# Tuning a minibinder against a Dactylosporangium iron–sulfur protein

The target is a (2Fe-2S)-binding protein from Dactylosporangium, or possibly one domain of it.

Target sequence: MIRLADIPVGEGRAYEIDGELVAVFHLRDGTVRAVSGICPHAGGPLADGLVDLRQVVCPLHQHTFDLATGCSTSGQADLTVYASTVDEEGNVSVRSTTTSRSA

Starting minibinder, 91 residues: LRRLMRYLRRFVRAQLRYHGLSEADVARRSRETLAAFRRVLTRYMPPEDEEDPIEVTPELLARLGEALAPYAKYIEMENVEAQLRFWAARQ

The target's site combines a nonpolar patch (Pro45, Leu50, Val57, Pro59 and Leu60) with charged and polar residues, including Glu11, Arg28, Asp48, Asp52 and Gln62. The starting binder covered it with helices 1 and 4 and its C-terminal tail. Every structure and outcome here was computed rather than measured. Each variant was made from, and compared with, the working design, meaning the best one so far.

## 1. Y7W/Q15N/N79R/W87I

The binder's Tyr7 and Trp87 rested on target Leu50, with Tyr7 also touching Gly49. Its Gln15 hydrogen-bonded to the target backbone at Pro59 and Leu60, and its Asn79 at Leu60.

In this variant, the binder's predicted hold on the target was much weaker. Trp7 and Ile87 still reached Leu50, but Asn15 and Arg79 both lost the Leu60 bond, and binder Arg10, Gln83 and Gln91 also lost hydrogen bonds. This thinner polar network may explain the decline.

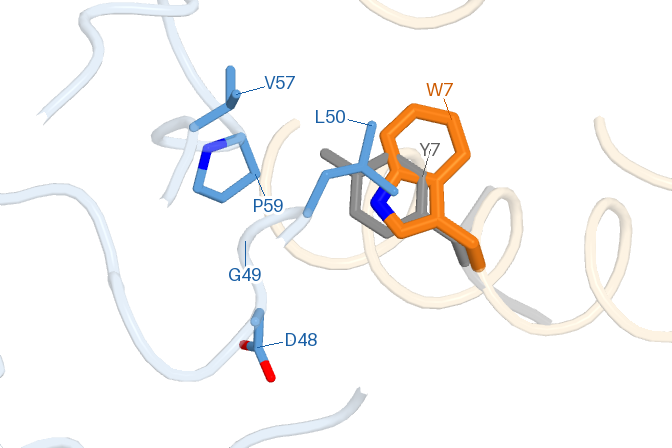
Y7W near target Gly49 and Leu50, with the old side chain in gray, the new one in orange and target residues in blue. Throughout, dashed lines are the polar contacts of just the one model drawn; the discussion ignores those that don't recur across predictions.

## 2. R10F/A14G

Binder Arg10 formed a salt bridge with target Glu11 and a hydrogen bond to the Asp48 backbone. Binder Ala14 sat against target Pro45 and Pro59.

All told, the variant was predicted to bind far more weakly, and it could not be placed reliably on the target. Phenylalanine cannot replace arginine's polar bonds, while glycine removes packing and tends to loosen a helix, so either could have been responsible.

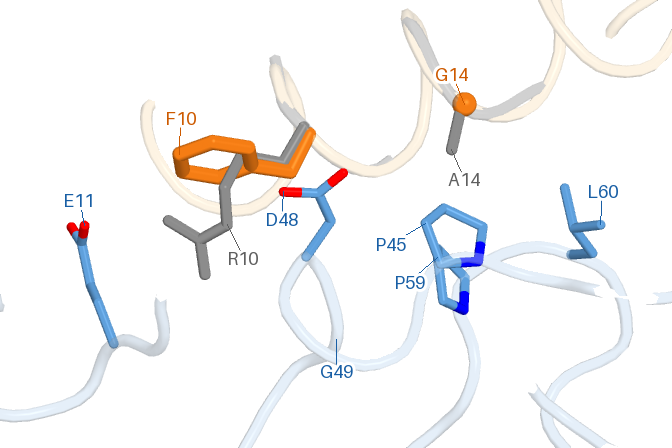
R10F/A14G laid onto the working design's pose, near target Glu11, Pro45, Asp48 and Pro59.

## 3. Y18T/N79L

Binder Tyr18 lay against target Ala42, Leu60 and His61. Binder Asn79 bonded to the target's Leu60 backbone and touched Gln62.

What Y18T/N79L produced was much weaker modelled binding, with no dependable arrangement of the complex. Threonine probably lacked the ring's reach, and a leucine side chain cannot hydrogen-bond.

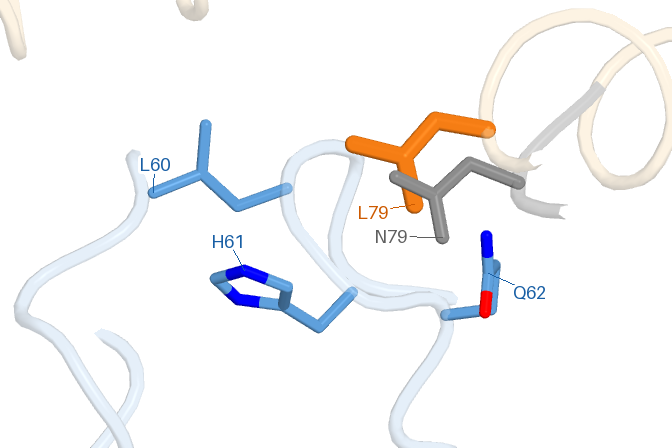
N79L beside target Leu60, His61 and Gln62.

## 4. F11I/E51D

Binder Phe11 leaned on target Pro59, while Glu51, in a binder loop, had no lasting contact.

Against the target, this variant was predicted to perform better, and it became the working design. Ile11 stayed on Pro59, and Asp51 made no steady contact. Binder Phe86 gained target Val51 and Gln55, and binder Asn79 now hydrogen-bonded to target Gln62, although some packing on Gln62 and Asp52 disappeared. The smaller isoleucine may have let the helices settle differently, but neither substitution was tested alone.

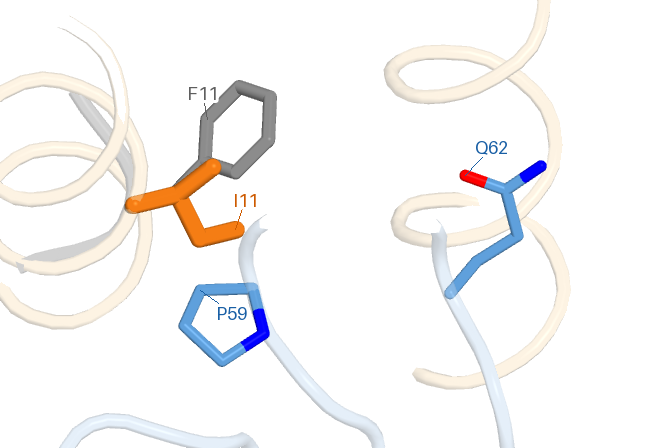
F11I with target Pro59 and Gln62.

## 5. R6E/Y7F/A27P/Q83V

Binder Arg6 paired with target Glu11, Tyr7 touched target Leu50, and Gln83 bonded to the target's Cys58 backbone. Ala27, in binder helix 2, had no steady partner.

The binder's computed hold on the target weakened sharply. Phe7 kept Leu50, but Glu6 put a negative charge beside Glu11, and Val83 traded its hydrogen bond for packing on target Gln62. Charge repulsion was a plausible cause, and Pro27 may also have disturbed its helix.

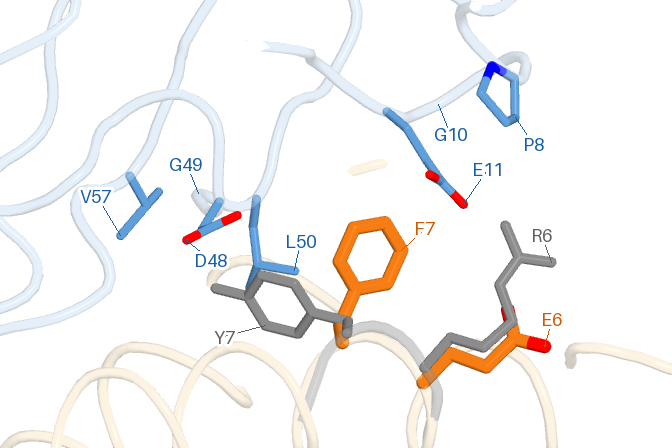
Y7F and R6E near target Glu11 and Leu50.

## 6. R6K/F86L

Binder Arg6 formed a salt bridge with target Glu11. The ring of binder Phe86 spread across target Leu50, Val51, Asp52, Gln55 and Val57.

Overall, this variant was expected to bind much more weakly. Lys6 only grazed Glu11, and Leu86 touched just target Val57 and Gln62. Binder Arg10 and Gln83 lost polar bonds too, though binder Arg90 gained a salt bridge with target Asp52. Preserving charge and nonpolar character was apparently insufficient without the original reach and shape.

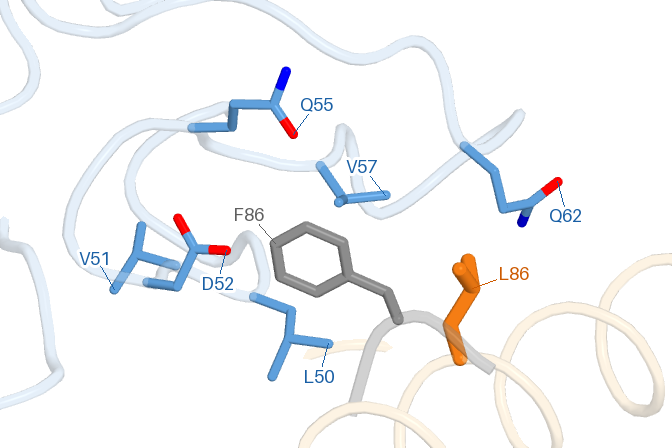
F86L among target Leu50, Val51, Asp52, Gln55, Val57 and Gln62.

## 7. Y7Q/A14V/T33I/D51E

Binder Tyr7 touched target Leu50, and Ala14 touched target Pro45 and Pro59. Binder Thr33 and Asp51 had no persistent contacts.

These substitutions produced tighter predicted binding, and all were carried forward. Gln7 kept Leu50, while Val14 added target Asp48 and Leu60 to the prolines, plausibly filling spare room. The restored Glu51 formed a salt bridge with target Arg28, Ile33 remained off the interface, and binder Tyr18 lost target Ala42. No single change could be credited.

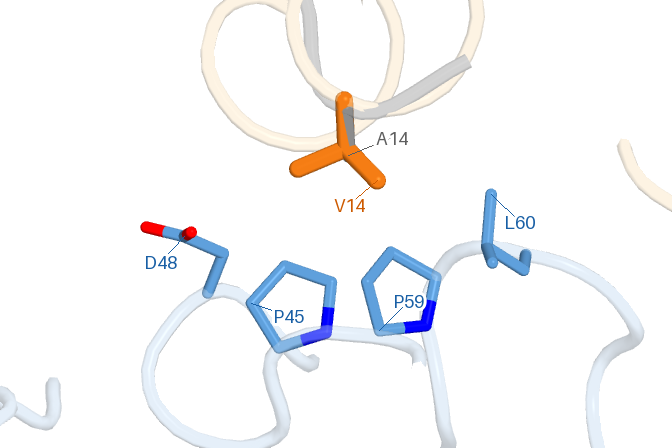
A14V among target Pro45, Asp48, Pro59 and Leu60.

## 8. R10N/Q15Y

Binder Arg10 now bridged target Glu11 and Asp48 and hydrogen-bonded to the Gly12 and Ala47 backbone, despite the nearby positive Arg13. Binder Gln15 bonded to the target backbone at Pro59 and Leu60.

The variant fared far worse than the working design in the prediction, and its position on the target was uncertain. Short, neutral asparagine and bulky tyrosine probably could not reproduce those bonds.

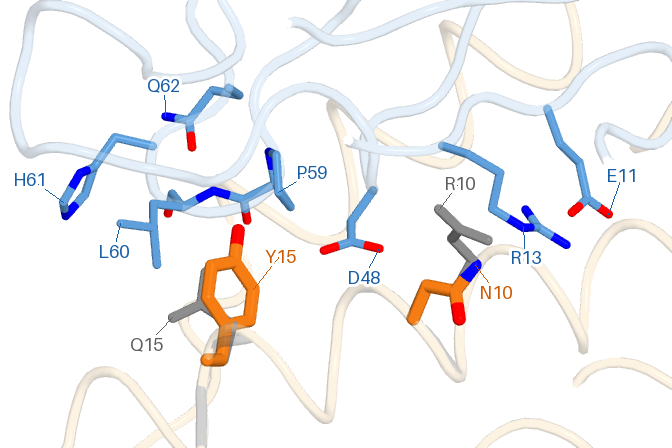
R10N/Q15Y overlaid on the working design's pose, near target Glu11, Asp48, Pro59 and Leu60.

## 9. L1M/E76S

Leu1 and Glu76 both lay in binder loops, and neither touched the target steadily.

In the L1M/E76S variant, the modelled hold on the target was stronger, making it the new working design. Met1 and Ser76 also stayed off the interface, so their contacts did not explain the gain.

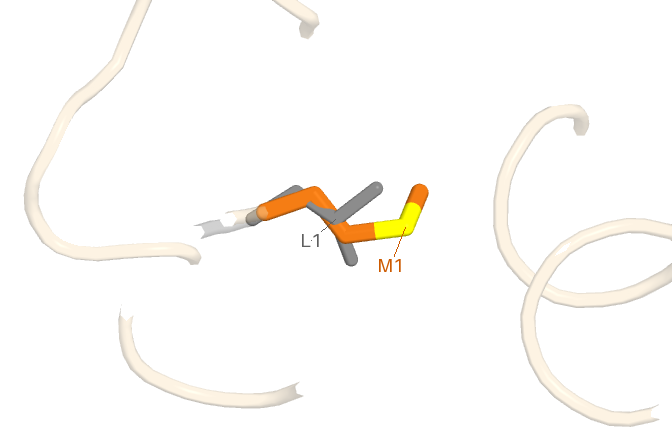
L1M, with no target residue close enough to be drawn.

## 10. V14P/Q83V

Binder Val14 nestled among target Pro45, Asp48, Pro59 and Leu60, and binder Gln83 bonded to the target's Cys58 backbone.

All told, predicted binding was far weaker, and no trustworthy complex emerged. Proline lacks the backbone NH that a helix needs and may have distorted helix 1, while valine at 83 could not supply the hydrogen bond.

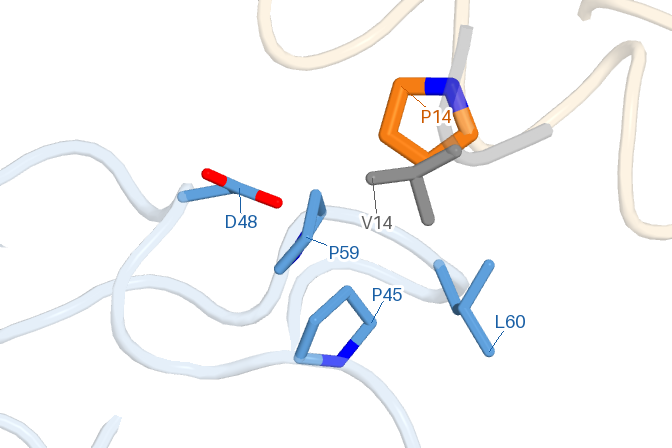
V14P beside target Pro45, Asp48, Pro59 and Leu60.

## 11. Q7E/E78Q/N79S/R90E

Binder Gln7 touched target Leu50, Glu78 and Asn79 both hydrogen-bonded to target Gln62, and Arg90 lay against target Asp52.

The result was much weaker computed binding, without a well-defined placement. New glutamates at 7 and 90 may have been repelled by this acidic surface, and the other changes may have upset the bonds to Gln62.

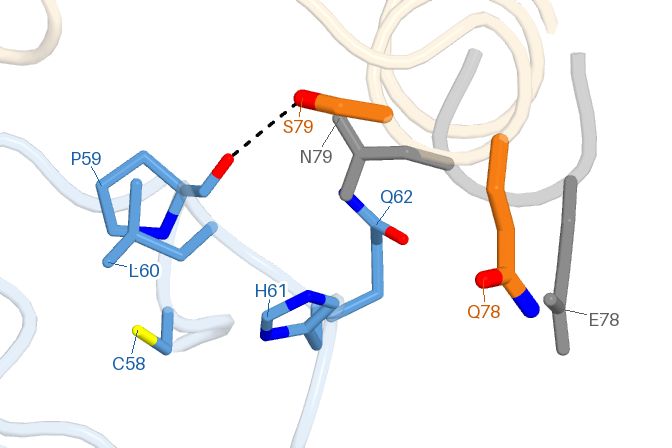
N79S and E78Q near target Leu60, His61 and Gln62.

## 12. Q7K/V14A

Binder Gln7 rested on target Leu50, and Val14 met target Pro45, Asp48, Pro59 and Leu60.

This variant was predicted to perform about on par with the working design, which was retained. Lys7 kept Leu50 and added a hydrogen bond to the target's Gly10 backbone, while Ala14 touched only the prolines. Binder Tyr18 regained target Ala42, but binder Arg10 lost its salt bridge to target Glu11. Gains and losses may have cancelled.

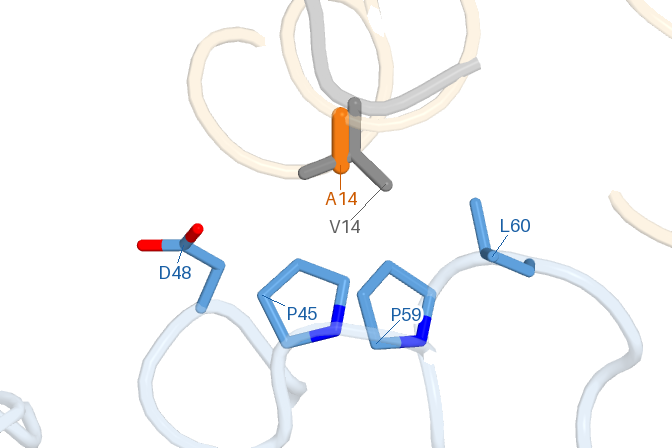
V14A with target Pro45, Asp48, Pro59 and Leu60.

## 13. R10E/R90K

Binder Arg10 paired with target Glu11 and Asp48, and binder Arg90 touched target Asp52.

The binder's predicted hold was far weaker, and where it would sit was unclear. Lysine preserved the charge at 90, whereas Glu10 would face acidic residues, making that reversal the likelier cause.

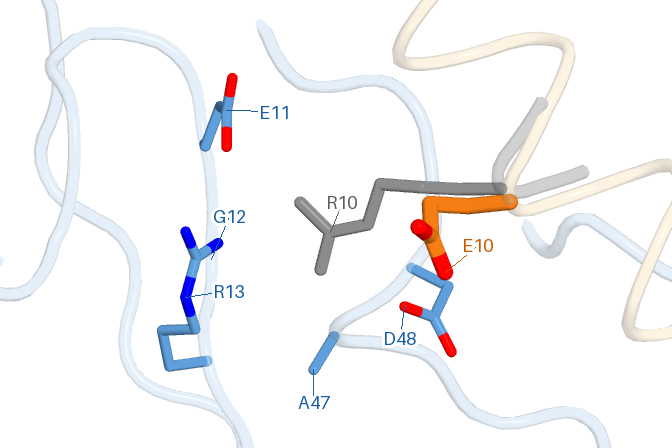
R10E superimposed on the working design's pose, near target Glu11, Arg13 and Asp48.

## 14. Q7R/I11F/V14A/E48D

Binder Gln7 and Ile11 shared target Leu50, with Ile11 also on Pro59. Binder Val14 lay between target Pro45, Asp48, Pro59 and Leu60, and binder Glu48 had no steady contact.

Taken together, the changes were predicted to weaken binding greatly. Arg7 gained a salt bridge with target Glu11 and a bond to the Gly49 backbone. However, Phe11 lost Leu50, Ala14 kept only the prolines, and binder Arg10 lost its bonds to target Gly12 and Ala47. Contacts around target Gln62 also shifted. Arg7 may have competed with Arg10, so a new salt bridge was no guarantee of improvement.

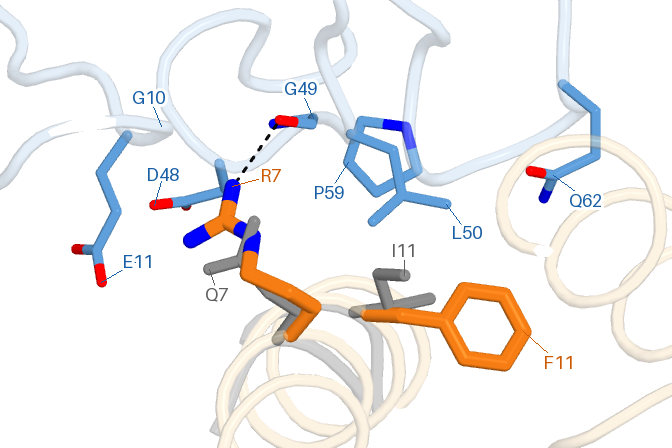
Q7R and I11F near target Glu11, Gly49, Leu50 and Pro59.

## 15. Q83L/F86N

Binder Gln83 bonded to the target's Cys58 backbone, and Phe86 covered the target surface from Leu50 to Val57.

What Q83L/F86N produced was far weaker modelled binding. Leu83 merely brushed target Gln62, and Asn86 retained only Val57. Giving up both a hydrogen bond and broad ring packing probably outweighed the scattered contacts gained elsewhere.

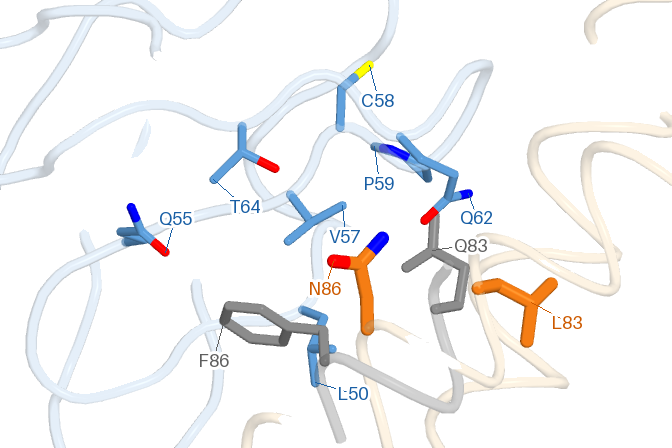
F86N and Q83L near target Leu50, Val57, Cys58 and Gln62.

## 16. F86L/R90Y

Binder Phe86 contacted target Leu50, Val51, Asp52, Gln55 and Val57, with binder Arg90 also on Asp52.

Against the target, the variant was predicted to do far worse than the working design. Leu86 lost only Gln55, and Tyr90 spread over target Arg28, Asp52 and Leu53. Binder Gln91 lost its backbone bond to Asp52, and binder Arg3 approached the like-charged Arg28. These shifts did not clearly account for so large a drop.

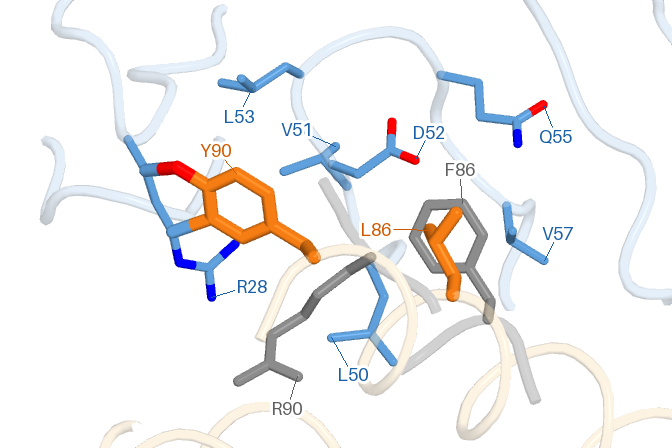
F86L and R90Y near target Arg28, Leu50, Asp52, Leu53 and Val57.

## 17. R10F/E78Q

Binder Arg10 held target Glu11, Asp48 and the nearby backbone, while binder Glu78 hydrogen-bonded to target Gln62.

In this variant, the computed hold was much weaker, with no reliable docking position. Glutamine can still hydrogen-bond, so the loss of Arg10's polar network was the more probable cause.

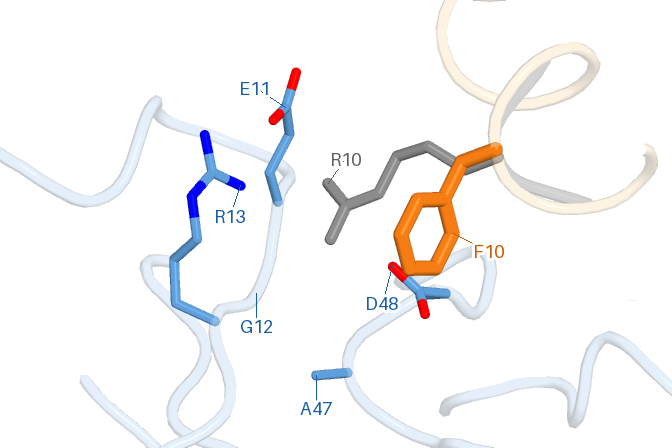
R10F laid onto the working design's pose, near target Glu11, Gly12, Ala47 and Asp48.

## 18. Q83R/F86L

Binder Gln83 bonded to the target's Cys58 backbone, next to Phe86 on the Leu50 and Val57 patch.

All told, the variant was expected to bind far more weakly, and the complex could not be modelled with confidence. Arginine may have been too long for the backbone bond, and leucine too small to replace the ring.

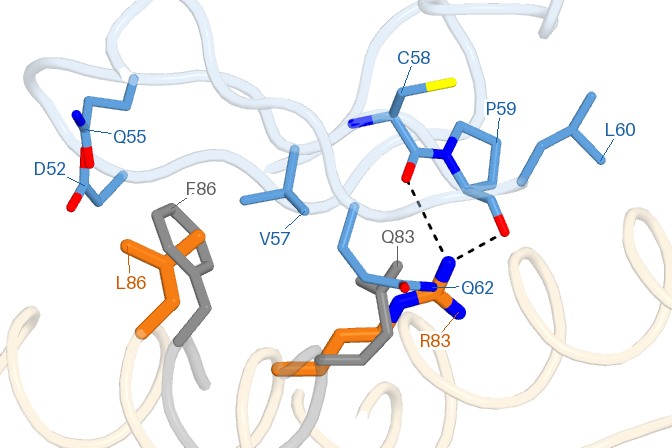
Q83R and F86L near target Val57, Cys58 and Gln62.

## The final design

Variant 9 was the best overall, carrying L1M/Y7Q/F11I/A14V/T33I/E76S relative to the start. It was predicted to bind far better than the starting design, through a confidently modelled interface that no longer included the Glu51 salt bridge.

Final sequence: MRRLMRQLRRIVRVQLRYHGLSEADVARRSREILAAFRRVLTRYMPPEDEEDPIEVTPELLARLGEALAPYAKYISMENVEAQLRFWAARQ

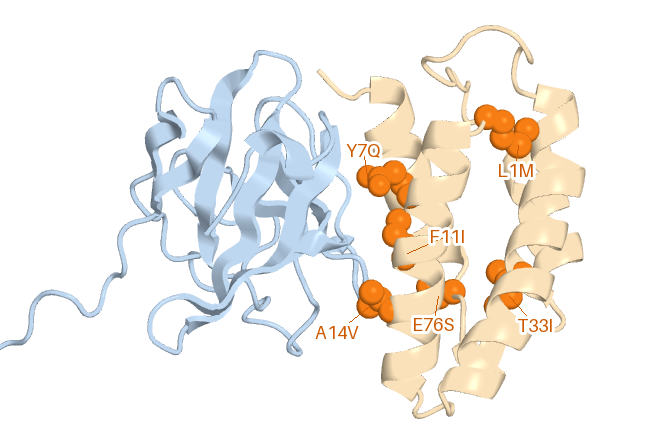
The final complex, with the target in pale blue, the binder in pale orange and side chains that differ from the start as orange spheres.

## What this target wants from a binder

Because substitutions always came in groups, these preferences are inferences. On helix 1, the predictions favor arginine at binder positions 6 and 10, facing target Glu11 and, for Arg10, Asp48 and the neighboring backbone. They favor compact nonpolar residues over the target's Pro59 region: isoleucine at 11 and valine or alanine at 14. Binder Gln15 supplies backbone hydrogen bonds, and Tyr18 covers target Leu60 and His61. Position 7 appears more tolerant, with varied side chains reaching target Leu50.

On helix 4, the predictions favor Phe86 and Trp87 over target Leu50, Gln83 bonded to the target's Cys58 backbone, and Glu78 and Asn79 bonded to target Gln62. Binder Arg90 and the Gln91 backbone complete the edge at target Asp52.

Every variant that replaced binder Arg10, Gln83 or Phe86 was predicted to bind far more weakly. The predictions also argue against acidic residues facing the target's Glu11, Asp48 or Asp52, and against proline or glycine within the binding helices.